Client: Which surface of the target does this minibinder cover?

Consultant: The target is a Rho termination factor N-terminal domain-containing protein from a viral metagenome. The binder covers a hydrophobic stretch near its N-terminus and a strand region mixing nonpolar and charged side chains. All structures and binding outcomes here are computed, not measured.

Client: The target sequence is: MQNLEFINDLTPYMLNNKNISKFPAYFINKQEIKTNNKKNIPVKDINIFYPSQVDQLFWCFYIILSGKHDYDIIPNYFTKEKEIKYEWIEKFRNHKDIFKRIKISRNNIEDELANKKQISMNCIKALCHLFQINIFYIDNKKYYEIIIDENKDYYVIEKIEQNYGLKQNITMEKINYFKEHFWKMENLDKPLKAVSSYKSDELKSICKKLNIECAKLTKPQMYEKILNIL

The starting binder is: SLREKFEKLRKARSKEQLLEFAKEILPGFEVELVPTFFGNRLFYSAEARPKGSDAPPLRFFAVDADAVHEGIEPEESDILGFLPPN

Folding the sequences together gives this model.
């Protein structure tokens, strides 16, 4: 039954137009607004940056190559994006050996760069080989490593819902945390092998990492639940 | 109490748990987690309407999506709205 009194009790705390103004300084990331009679509003370092353009993966990789400052001062993102993507296509044509090595179609990657609204993680993999960049990719408690040179710094890209962001201030300690707690994908296209490739204990371990309750599940049932989350 | 409900939300370690806890503290509502940018941060915004109602959904609170997906406890700066006074 509807409870009008419950809604009325909650109205002062809801995220409506009136109340959301109480938090705008924090989310604009400019100034902490402080009163002497209230607790301090904590300043939060932003751990992940989401490019505001449609092709978030492209701009994440651009920032890795060129830096955030260069990204911030671009006067026309649409023109710059097209210019850089055509430069990358030309570079790939001079390095066709990459595509044999990583078993990805050069024509598909060039089509993504030239014609698609968004590039894929397979395109990122090709770019990593082209530019010698290490990327640690995270998607919903799963990870995939693109490691070109173990002695170089790692960059971290995370997918949350339909958004790709570049994680900031990443240490090797944090990378090791992700490796310990997240499930390692075998490849980008098919993260899970056939059910016959796994023992029951292996599937239980995967379920644990993905927060799937599996105590009373058979091997096929565990496999199907994992598949539905992937 | 509202504080107890707020602390329950902070125990969520996945999107699925967050939705489950949101439904527990908003009984009688249809609840959905909607990915929403507030500034340059991505949140799960809890949008809810009374069951059987055609009214536009109300937005009760939001939780930082990165914290939820890392499986760590959200801090106060990771949660917007539905904050009890001290």
């Amino acid at each position: 039954m509807q409870n009008l009194e419950f809604i009325n009790d909650l109205t002062p705390y809801m995220l409506n137009n009136k109340n959301i103004s109480k938090f705008p300084a924090y989310f604009i990331n400019k100034q902490e607004i402080k009163t002497n009679n209230k607790k301090n509003i904590p300043v939060k370092d932003i751990n992940i940056f989401y490019p505001s353009q449609v092709d978030q993966l492209f701009w994440c990789f651009y920032i890795i190559l060129s830096g955030k400052h260069d990204y911030d001062i671009i006067p026309n993102y649409f023109t710059k994006e097209k210019e850089i993507k055509y430069e990358w296509i030309e570079k790939f044509r001079n390095h066709k050996d990459i595509f044999k090595r990583i078993k990805i179609s050069r024509n598909n990657i060039e089509d993504e760069l030239a014609n698609k609204k968004q590039i894929s993680m397979n395109c990122i993999k090709a770019l990593c080989h082209l530019f010698q960049i290490n990327i640690f990719y995270i998607d919903n408690k799963k990870y995939y490593e693109i490691i070109i040179d173990e002695n170089k710094d790692y960059y971290v890209i995370e997918k949350i819902e339909q958004n790709y962001g570049l994680k900031q201030n990443i240490t090797m300690e944090k990378i090791n945390y992700f490796k310990e707690h997240f499930w390692k994908m075998e490849n980008l296209d098919k993260p899970l092998k056939a059910v016959s490739s796994y023992k029951s204990d292996e599937l239980k371990s995967i379920c644990k990492k993905l927060n799937i309750e599996c105590a009373k599940l058979t091997k096929p049932q565990m496999y199907e639940k994992i598949l539905n989350i992937l | 109490s509202l504080r107890e409900k707020f602390e329950k939300l902070r125990k969520a370690r996945s999107k699925e748990q967050l939705l489950e806890f949101a439904k527990e503290i908003l009984p009688g509502f249809e609840v959905e987690l909607v990915p929403t940018f507030f500034g340059n941060r991505l949140f799960y915004s809890a949008e809810a309407r009374p069951k059987g109602s055609d009214a536009p959904p109300l937005r009760f609170f939001a939780v930082d999506a990165d914290a939820v997906h890392e499986g760590i406890e959200p801090e106060e700066s990771d949660i917007l709205g539905f904050l009890p006074p001290n």

Each step swaps binder residues in the baseline, the best design so far. With S45V/R59A/S77E, is binding tightened or loosened?

Consultant: S45 has no lasting contact, R59 pairs backbones with target L15, and S77 rests on target Y26 and K44. Binding is greatly loosened, by the look of the prediction. No reliable complex emerges, so the cause is unclear.

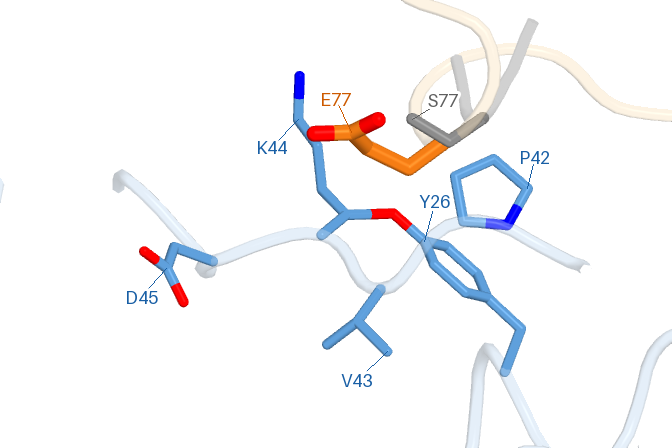
S77E on the earlier pose near target Y26 and K44, with the old side chain gray, the new orange and target residues blue. Here and below, any dashes link polar atoms that lie close in one sampled model; the discussion ignores those that don't recur across predictions.

Client: What would you expect F43I/F60A/L80F to do to binding?

Consultant: F43 grazes target F27, F60 lies against target L10 and M14, and L80 against target L15, F23 and F27. I expect much weaker binding. The binder has no dependable placement, possibly because two hydrophobic contact points change together.

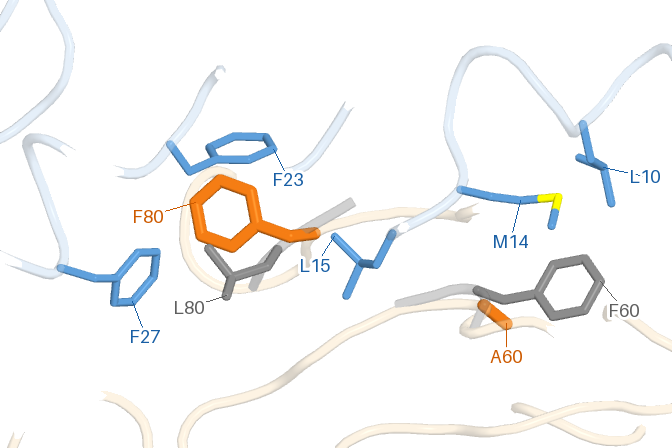
L80F and F60A on the earlier pose, with target L10, M14, F23 and F27.

Client: If F61Y/D66S/S77E/L83F were made, would binding suffer?

Consultant: D66 touches target I48 and pairs with target K167, but sits near the like-charged target E158. S77 meets target Y26 and K44, while F61 and L83 only brush the surface. No, predicted binding improves, and this becomes the baseline. S66 hydrogen-bonds to target E158 and K167, E77 has no stable partner, and binder A65 and F82 gain packing. Relief of charge repulsion is a plausible reason, though no swap is isolated.

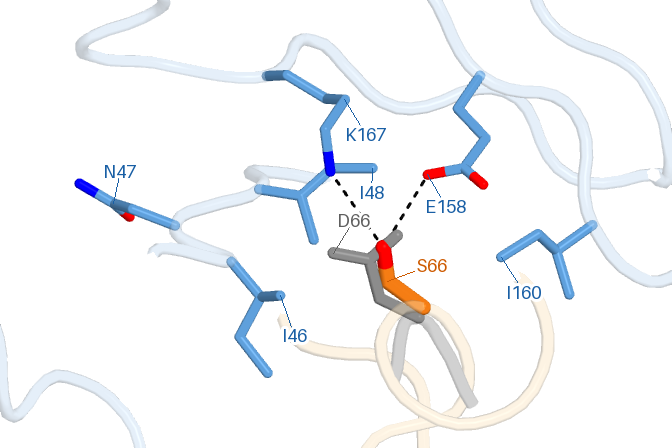
D66S with target I48, E158 and K167.

Client: Does P27N/F37T/I72M tighten or loosen binding?

Consultant: P27 has no regular partner, F37 lies on target Y50 and N163, and I72 skims target I46 and Y177. Modelled binding loosens sharply. M72 reaches target I46, but T37 loses its hold, and binder F82 and P84 lose packing. Threonine is probably too small to replace the ring.

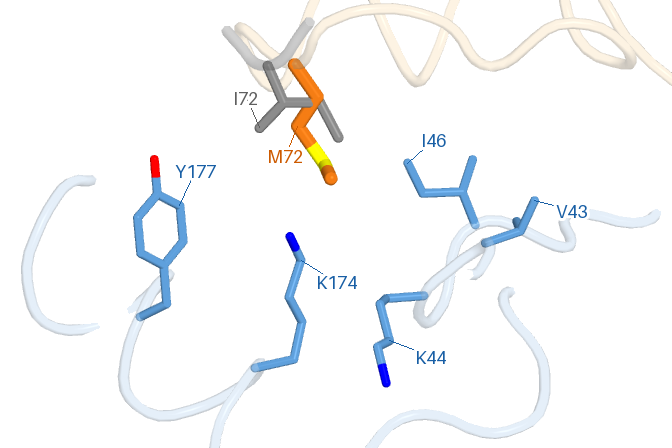
I72M with target I46 and Y177.

Client: What should F37P/L58E/R59A do to binding strength?

Consultant: F37 covers target Y50 and N163, L58 grazes target I7 and M14, and R59 holds target L15. The prediction is weaker binding. A59 keeps the backbone bond and E58 meets target M14, but P37 hardly reaches target N163. The binder shifts and its S66 hydrogen bonds vanish. Losing the ring may again contribute.

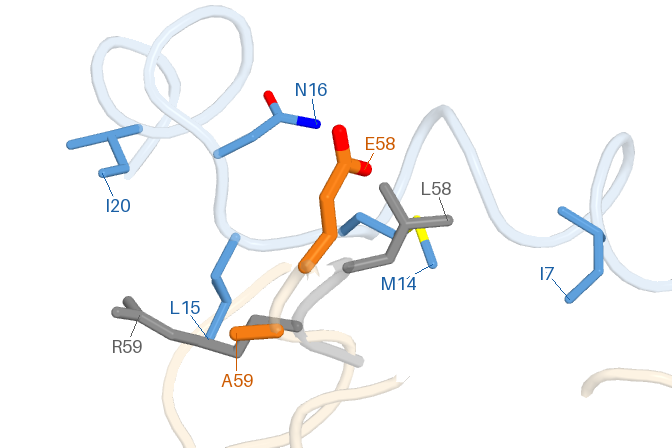
R59A and L58E with target M14 and L15.

Client: Would binding suffer with F29L/P35K/F38H/F60L?

Consultant: The old residues rest on target I7, E161, I20 and M14, respectively. Yes, it is predicted to suffer. L29 finds target F6 and K35 bonds to the backbone of target E161, but H38 disengages and L60 only skims target L10. The binder moves, losing its backbone bond to target L15. Replacing these phenylalanines likely leaves the hydrophobic stretch poorly covered.

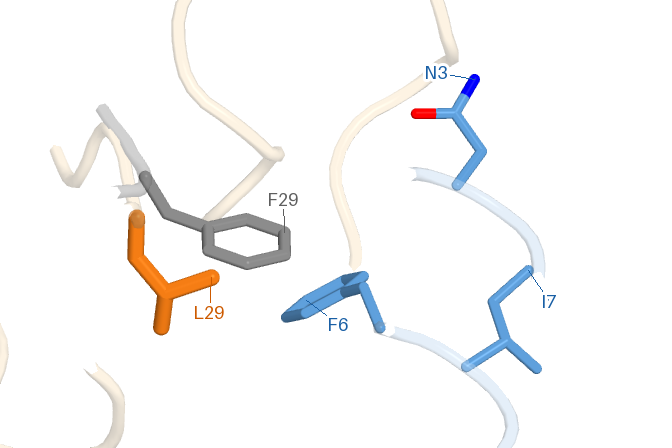
F29L with target F6 and I7.

Client: With S66Y/E73T/L80M, is binding tighter or looser?

Consultant: S66 bonds to target E158 and K167, E73 has no lasting contact, and L80 sits on target F23 and F27. Looser, going by the prediction. Y66 trades its hydrogen bonds for packing against target I46, I48, E158 and I160, and M80 keeps only target F27. Binder H69 and E70 each lose a hydrogen bond, suggesting that the bulky tyrosine disturbs their helix.

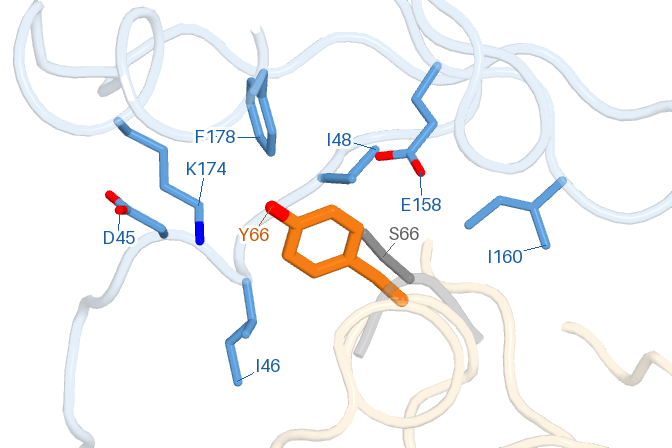
S66Y with target I46, I48, E158 and I160.

Client: What effect, if any, do you expect from R59A/Y61F/P74L?

Consultant: R59 bonds to and leans on target L15, Y61 brushes that same residue, and P74 has no stable partner. I expect stronger binding, making this the baseline. A59 retains the backbone bond, which needs no long side chain. Binder F38 gains target L15 and binder D78 pairs with target K44, while binder N40 loses its bonds to target Y50. The swapped residues gain no contacts, so the improvement has no clear explanation.

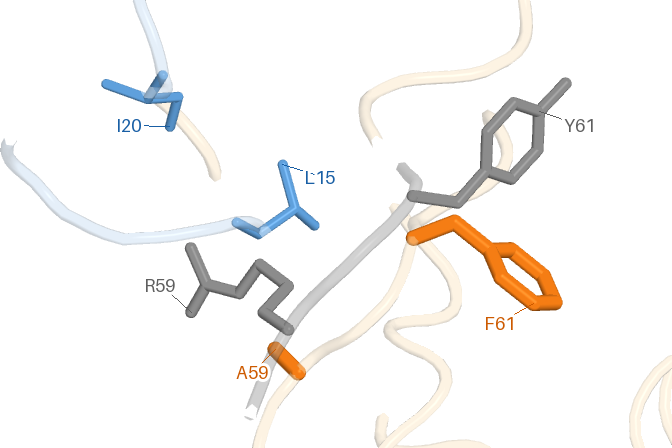
R59A and Y61F with target L15 and I20.

Client: Would A59R/S66D/A67P hurt binding?

Consultant: A59 bonds to target L15 and S66 to target K167, while A67 makes no regular contact. Yes, computed binding suffers. R59 regains its packing and binder N40 its bonds, but D66 again sits near target E158, despite a salt bridge to target K167. That repulsion, or proline straining the helix, could be responsible.

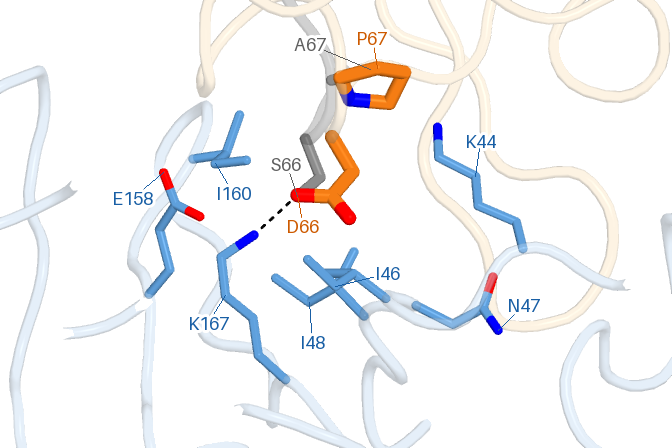
S66D and A67P with target I48, E158 and K167.

Client: Is binding tightened or loosened by Y44R/E76W/F82L?

Consultant: Y44 lies against target E161 and hydrogen-bonds to it, E76 has no fixed partner, and F82 touches target L10. It is predicted to loosen greatly, with no trustworthy arrangement of the complex. Arginine could in principle pair with glutamate, but may not replace the tyrosine's flat packing surface.

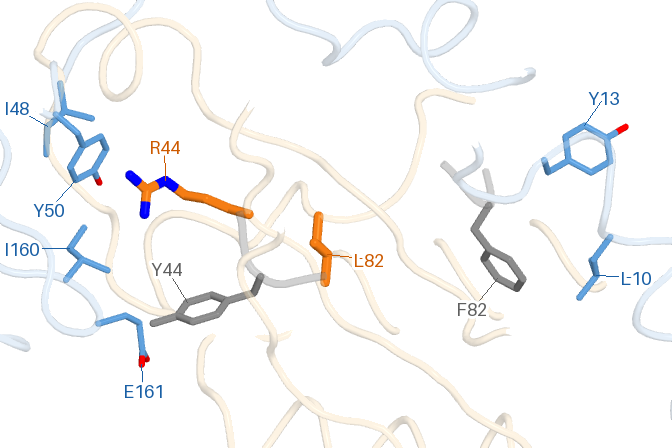
Y44R and F82L on the earlier pose, with target L10 and E161.

Client: How would F37K/F60M/D78E/F82Q affect binding?

Consultant: F37 covers target Y50 and N163, F60 and F82 share target L10, F60 also meets target M14, and D78 pairs with target K44. Expect it to weaken severely. No credible binding position remains, plausibly because three aromatic contacts go at once, two to polar side chains.

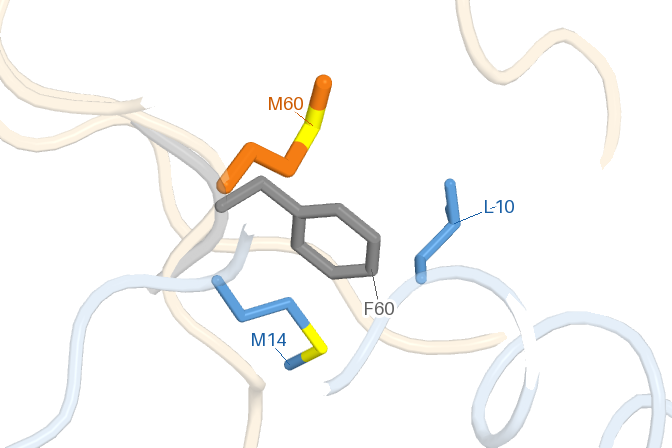
F60M on the earlier pose, with target L10 and M14.

Client: If F43Y/V68L/H69N/E77D were made, would binding suffer?

Consultant: F43 has no lasting contact and V68 grazes target K141. H69 makes a backbone hydrogen bond with target K141 and rests on target I160, while E77 touches target K44. Yes, modelled binding declines. N69 keeps the bond but loses the packing, D77 disengages, and binder L80 leaves target Y26. These losses seem to outweigh gains such as Y43 against target A25.

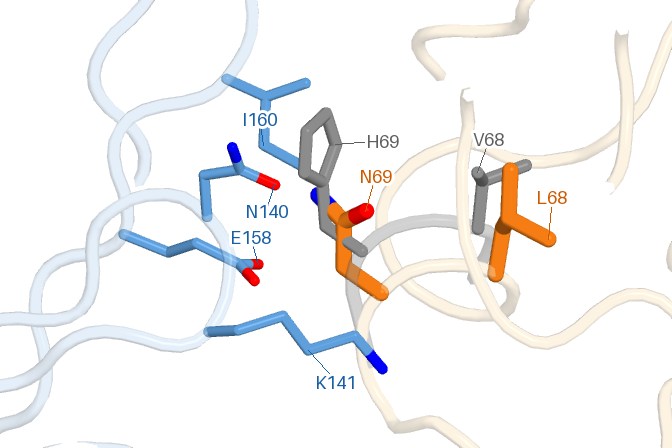
H69N and V68L with target K141 and I160.

Client: Does F43Y/A59P/H69R/P85E make binding tighter or looser?

Consultant: A59 bonds to target L15, H69 engages target K141 and I160, and F43 and P85 touch little. Far looser, by the look of the model. P59 preserves the backbone bond, but the binder shifts, R69 finds no stable partner, and binder R13 loses target K141. Arginine may fit poorly where the compact histidine sits.

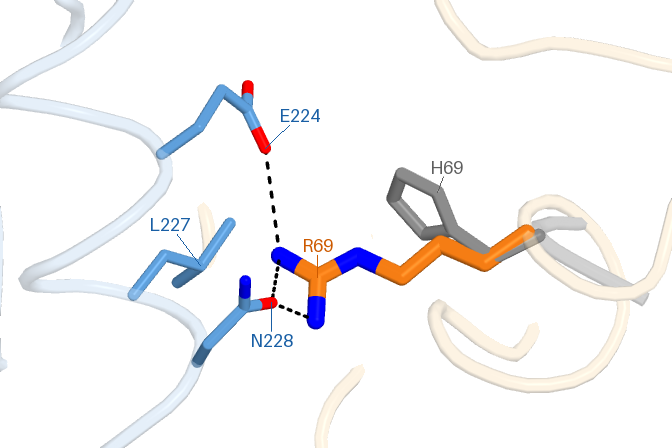
H69R with target E224, L227 and N228, the old binder overlaid on the new pose.

Client: What do you expect of N40Y/F61W/P84I?

Consultant: N40 skims target I46 and Y50, F61 skims target L15, and P84 rests on target Y13. Binding is expected to weaken. The larger rings still make only glancing contact, and I84 loses target Y13. Proline often stacks well against tyrosine, so that loss may matter.

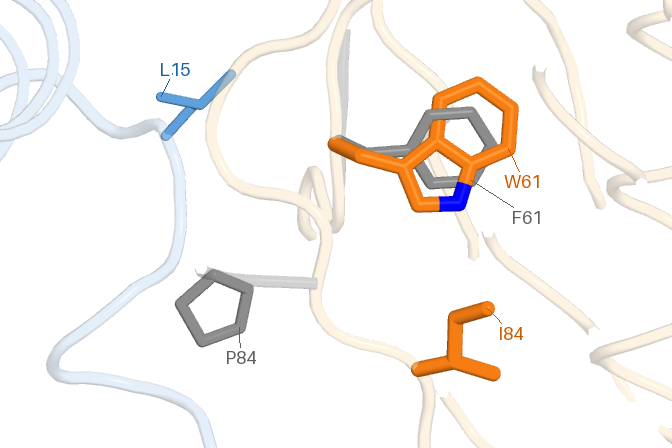
P84I and F61W with target L15, the old binder overlaid on the new pose.

Client: Would K8R/H69R/E77D/L80I cost any binding?

Consultant: K8 has no regular partner, H69 holds target K141 and I160, E77 meets target K44, and L80 covers target L15, A25 and Y26. Yes, the predicted cost is large. R69 lies against target N140 and I160, D77 moves to target K30, and I80 adds target F23. Yet the binder shifts and its R13 again loses target K141, hinting that arginine at 69 disrupts the fit even when it makes contact.

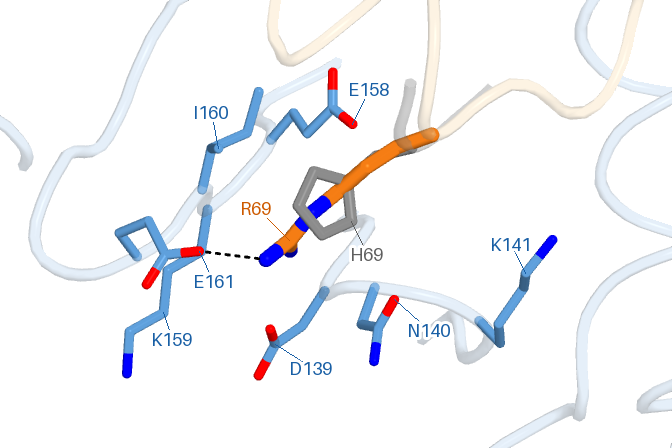
H69R with target N140, K141 and I160.

Client: With F37K/N40D/E77D/P85L, does binding tighten or loosen?

Consultant: F37 sits on target Y50 and N163 and E77 on target K44, while N40 and P85 touch only lightly. It loosens greatly in the prediction, and the binder cannot be placed reliably. Losing the ring at 37 is a likely contributor, as every replacement there accompanies a setback.

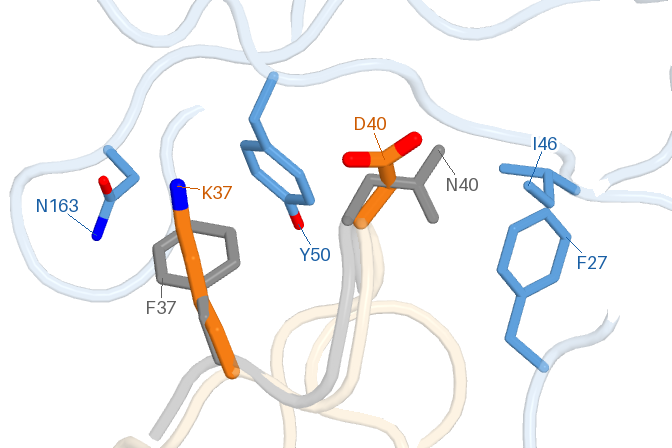
N40D and F37K on the earlier pose, with target I46, Y50 and N163.

Client: What would N40D/A59P/H69R/P85E do to binding?

Consultant: A59 bonds to target L15 and H69 engages target K141 and I160, while N40 and P85 are marginal. Probably weaken it a great deal, according to the model. The binder repositions, with R69 bonding to target N228 and D40 touching target K30. Binder R13 loses target K141, and binder K15 and P35 lose target E161. The new contacts apparently cannot compensate.

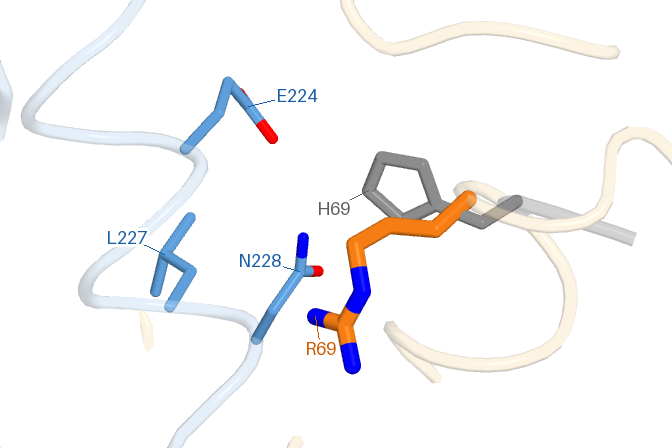
H69R with target E224, L227 and N228, the old binder overlaid on the new pose.

Client: If F29P/L42K/F43I were made, would binding suffer?

Consultant: F29 brushes target F6, L42 nestles against target Y50 and I160, and F43 has no lasting contact. Yes, predicted binding suffers badly, leaving no dependable complex. Lysine would put a charge into a nonpolar contact and proline could distort a strand, so either might be responsible.

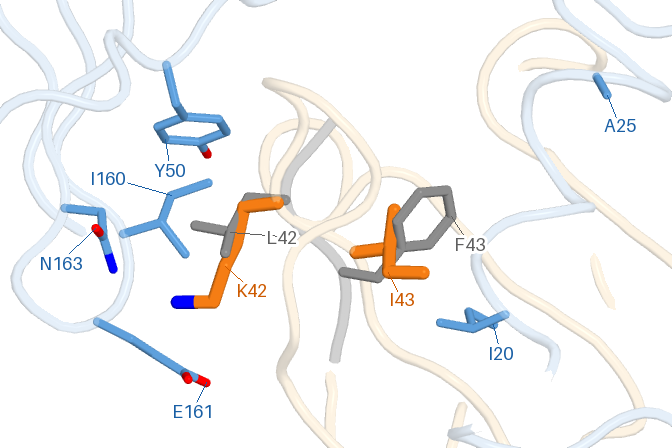
L42K and F43I with target A25, Y50 and I160.

Client: Which design is best overall?

Consultant: The baseline reached with R59A/Y61F/P74L. It differs from the start by R59A/D66S/P74L/S77E/L83F and is predicted to bind far better, with a confidently modelled interface.

Its sequence is: SLREKFEKLRKARSKEQLLEFAKEILPGFEVELVPTFFGNRLFYSAEARPKGSDAPPLAFFAVDASAVHEGIELEEEDILGFFPPN

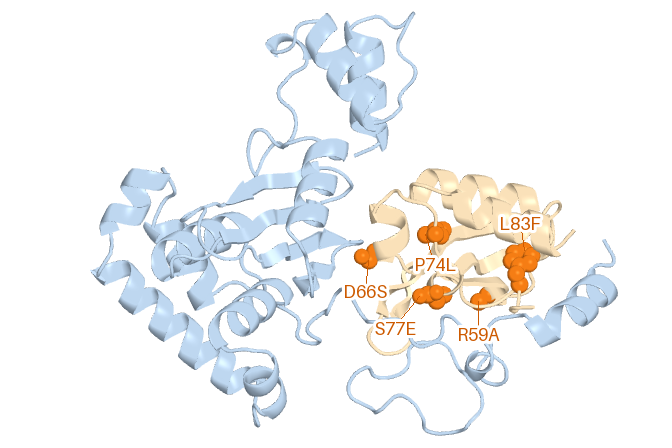
The final complex, with the target pale blue, the binder pale orange and side chains that differ from the start as orange spheres.

Client: So what does this target want from a binder?

Consultant: The predictions favor broad hydrophobic cover. That means an aromatic F37 and a nonpolar L42 against target Y50, with binder F38, L58, F60, L80, F82 and P84 along the target's N-terminal stretch. Binder position 59 bonds through its backbone, so alanine suffices.

Around the target's charged strands, they favor binder Y44 and K15 at target E161, a small neutral hydrogen-bonding residue at binder 66, and the compact H69 against target I160 and K141. Binder E70 and D78 supply salt bridges to target K174 and K44.

They disfavor stripping the interface phenylalanines, adding positive charge at binder 37, 42, 44 or 69, and placing aspartate or a bulky ring beside target E158. Because the swaps come in groups, each of these preferences remains an inference.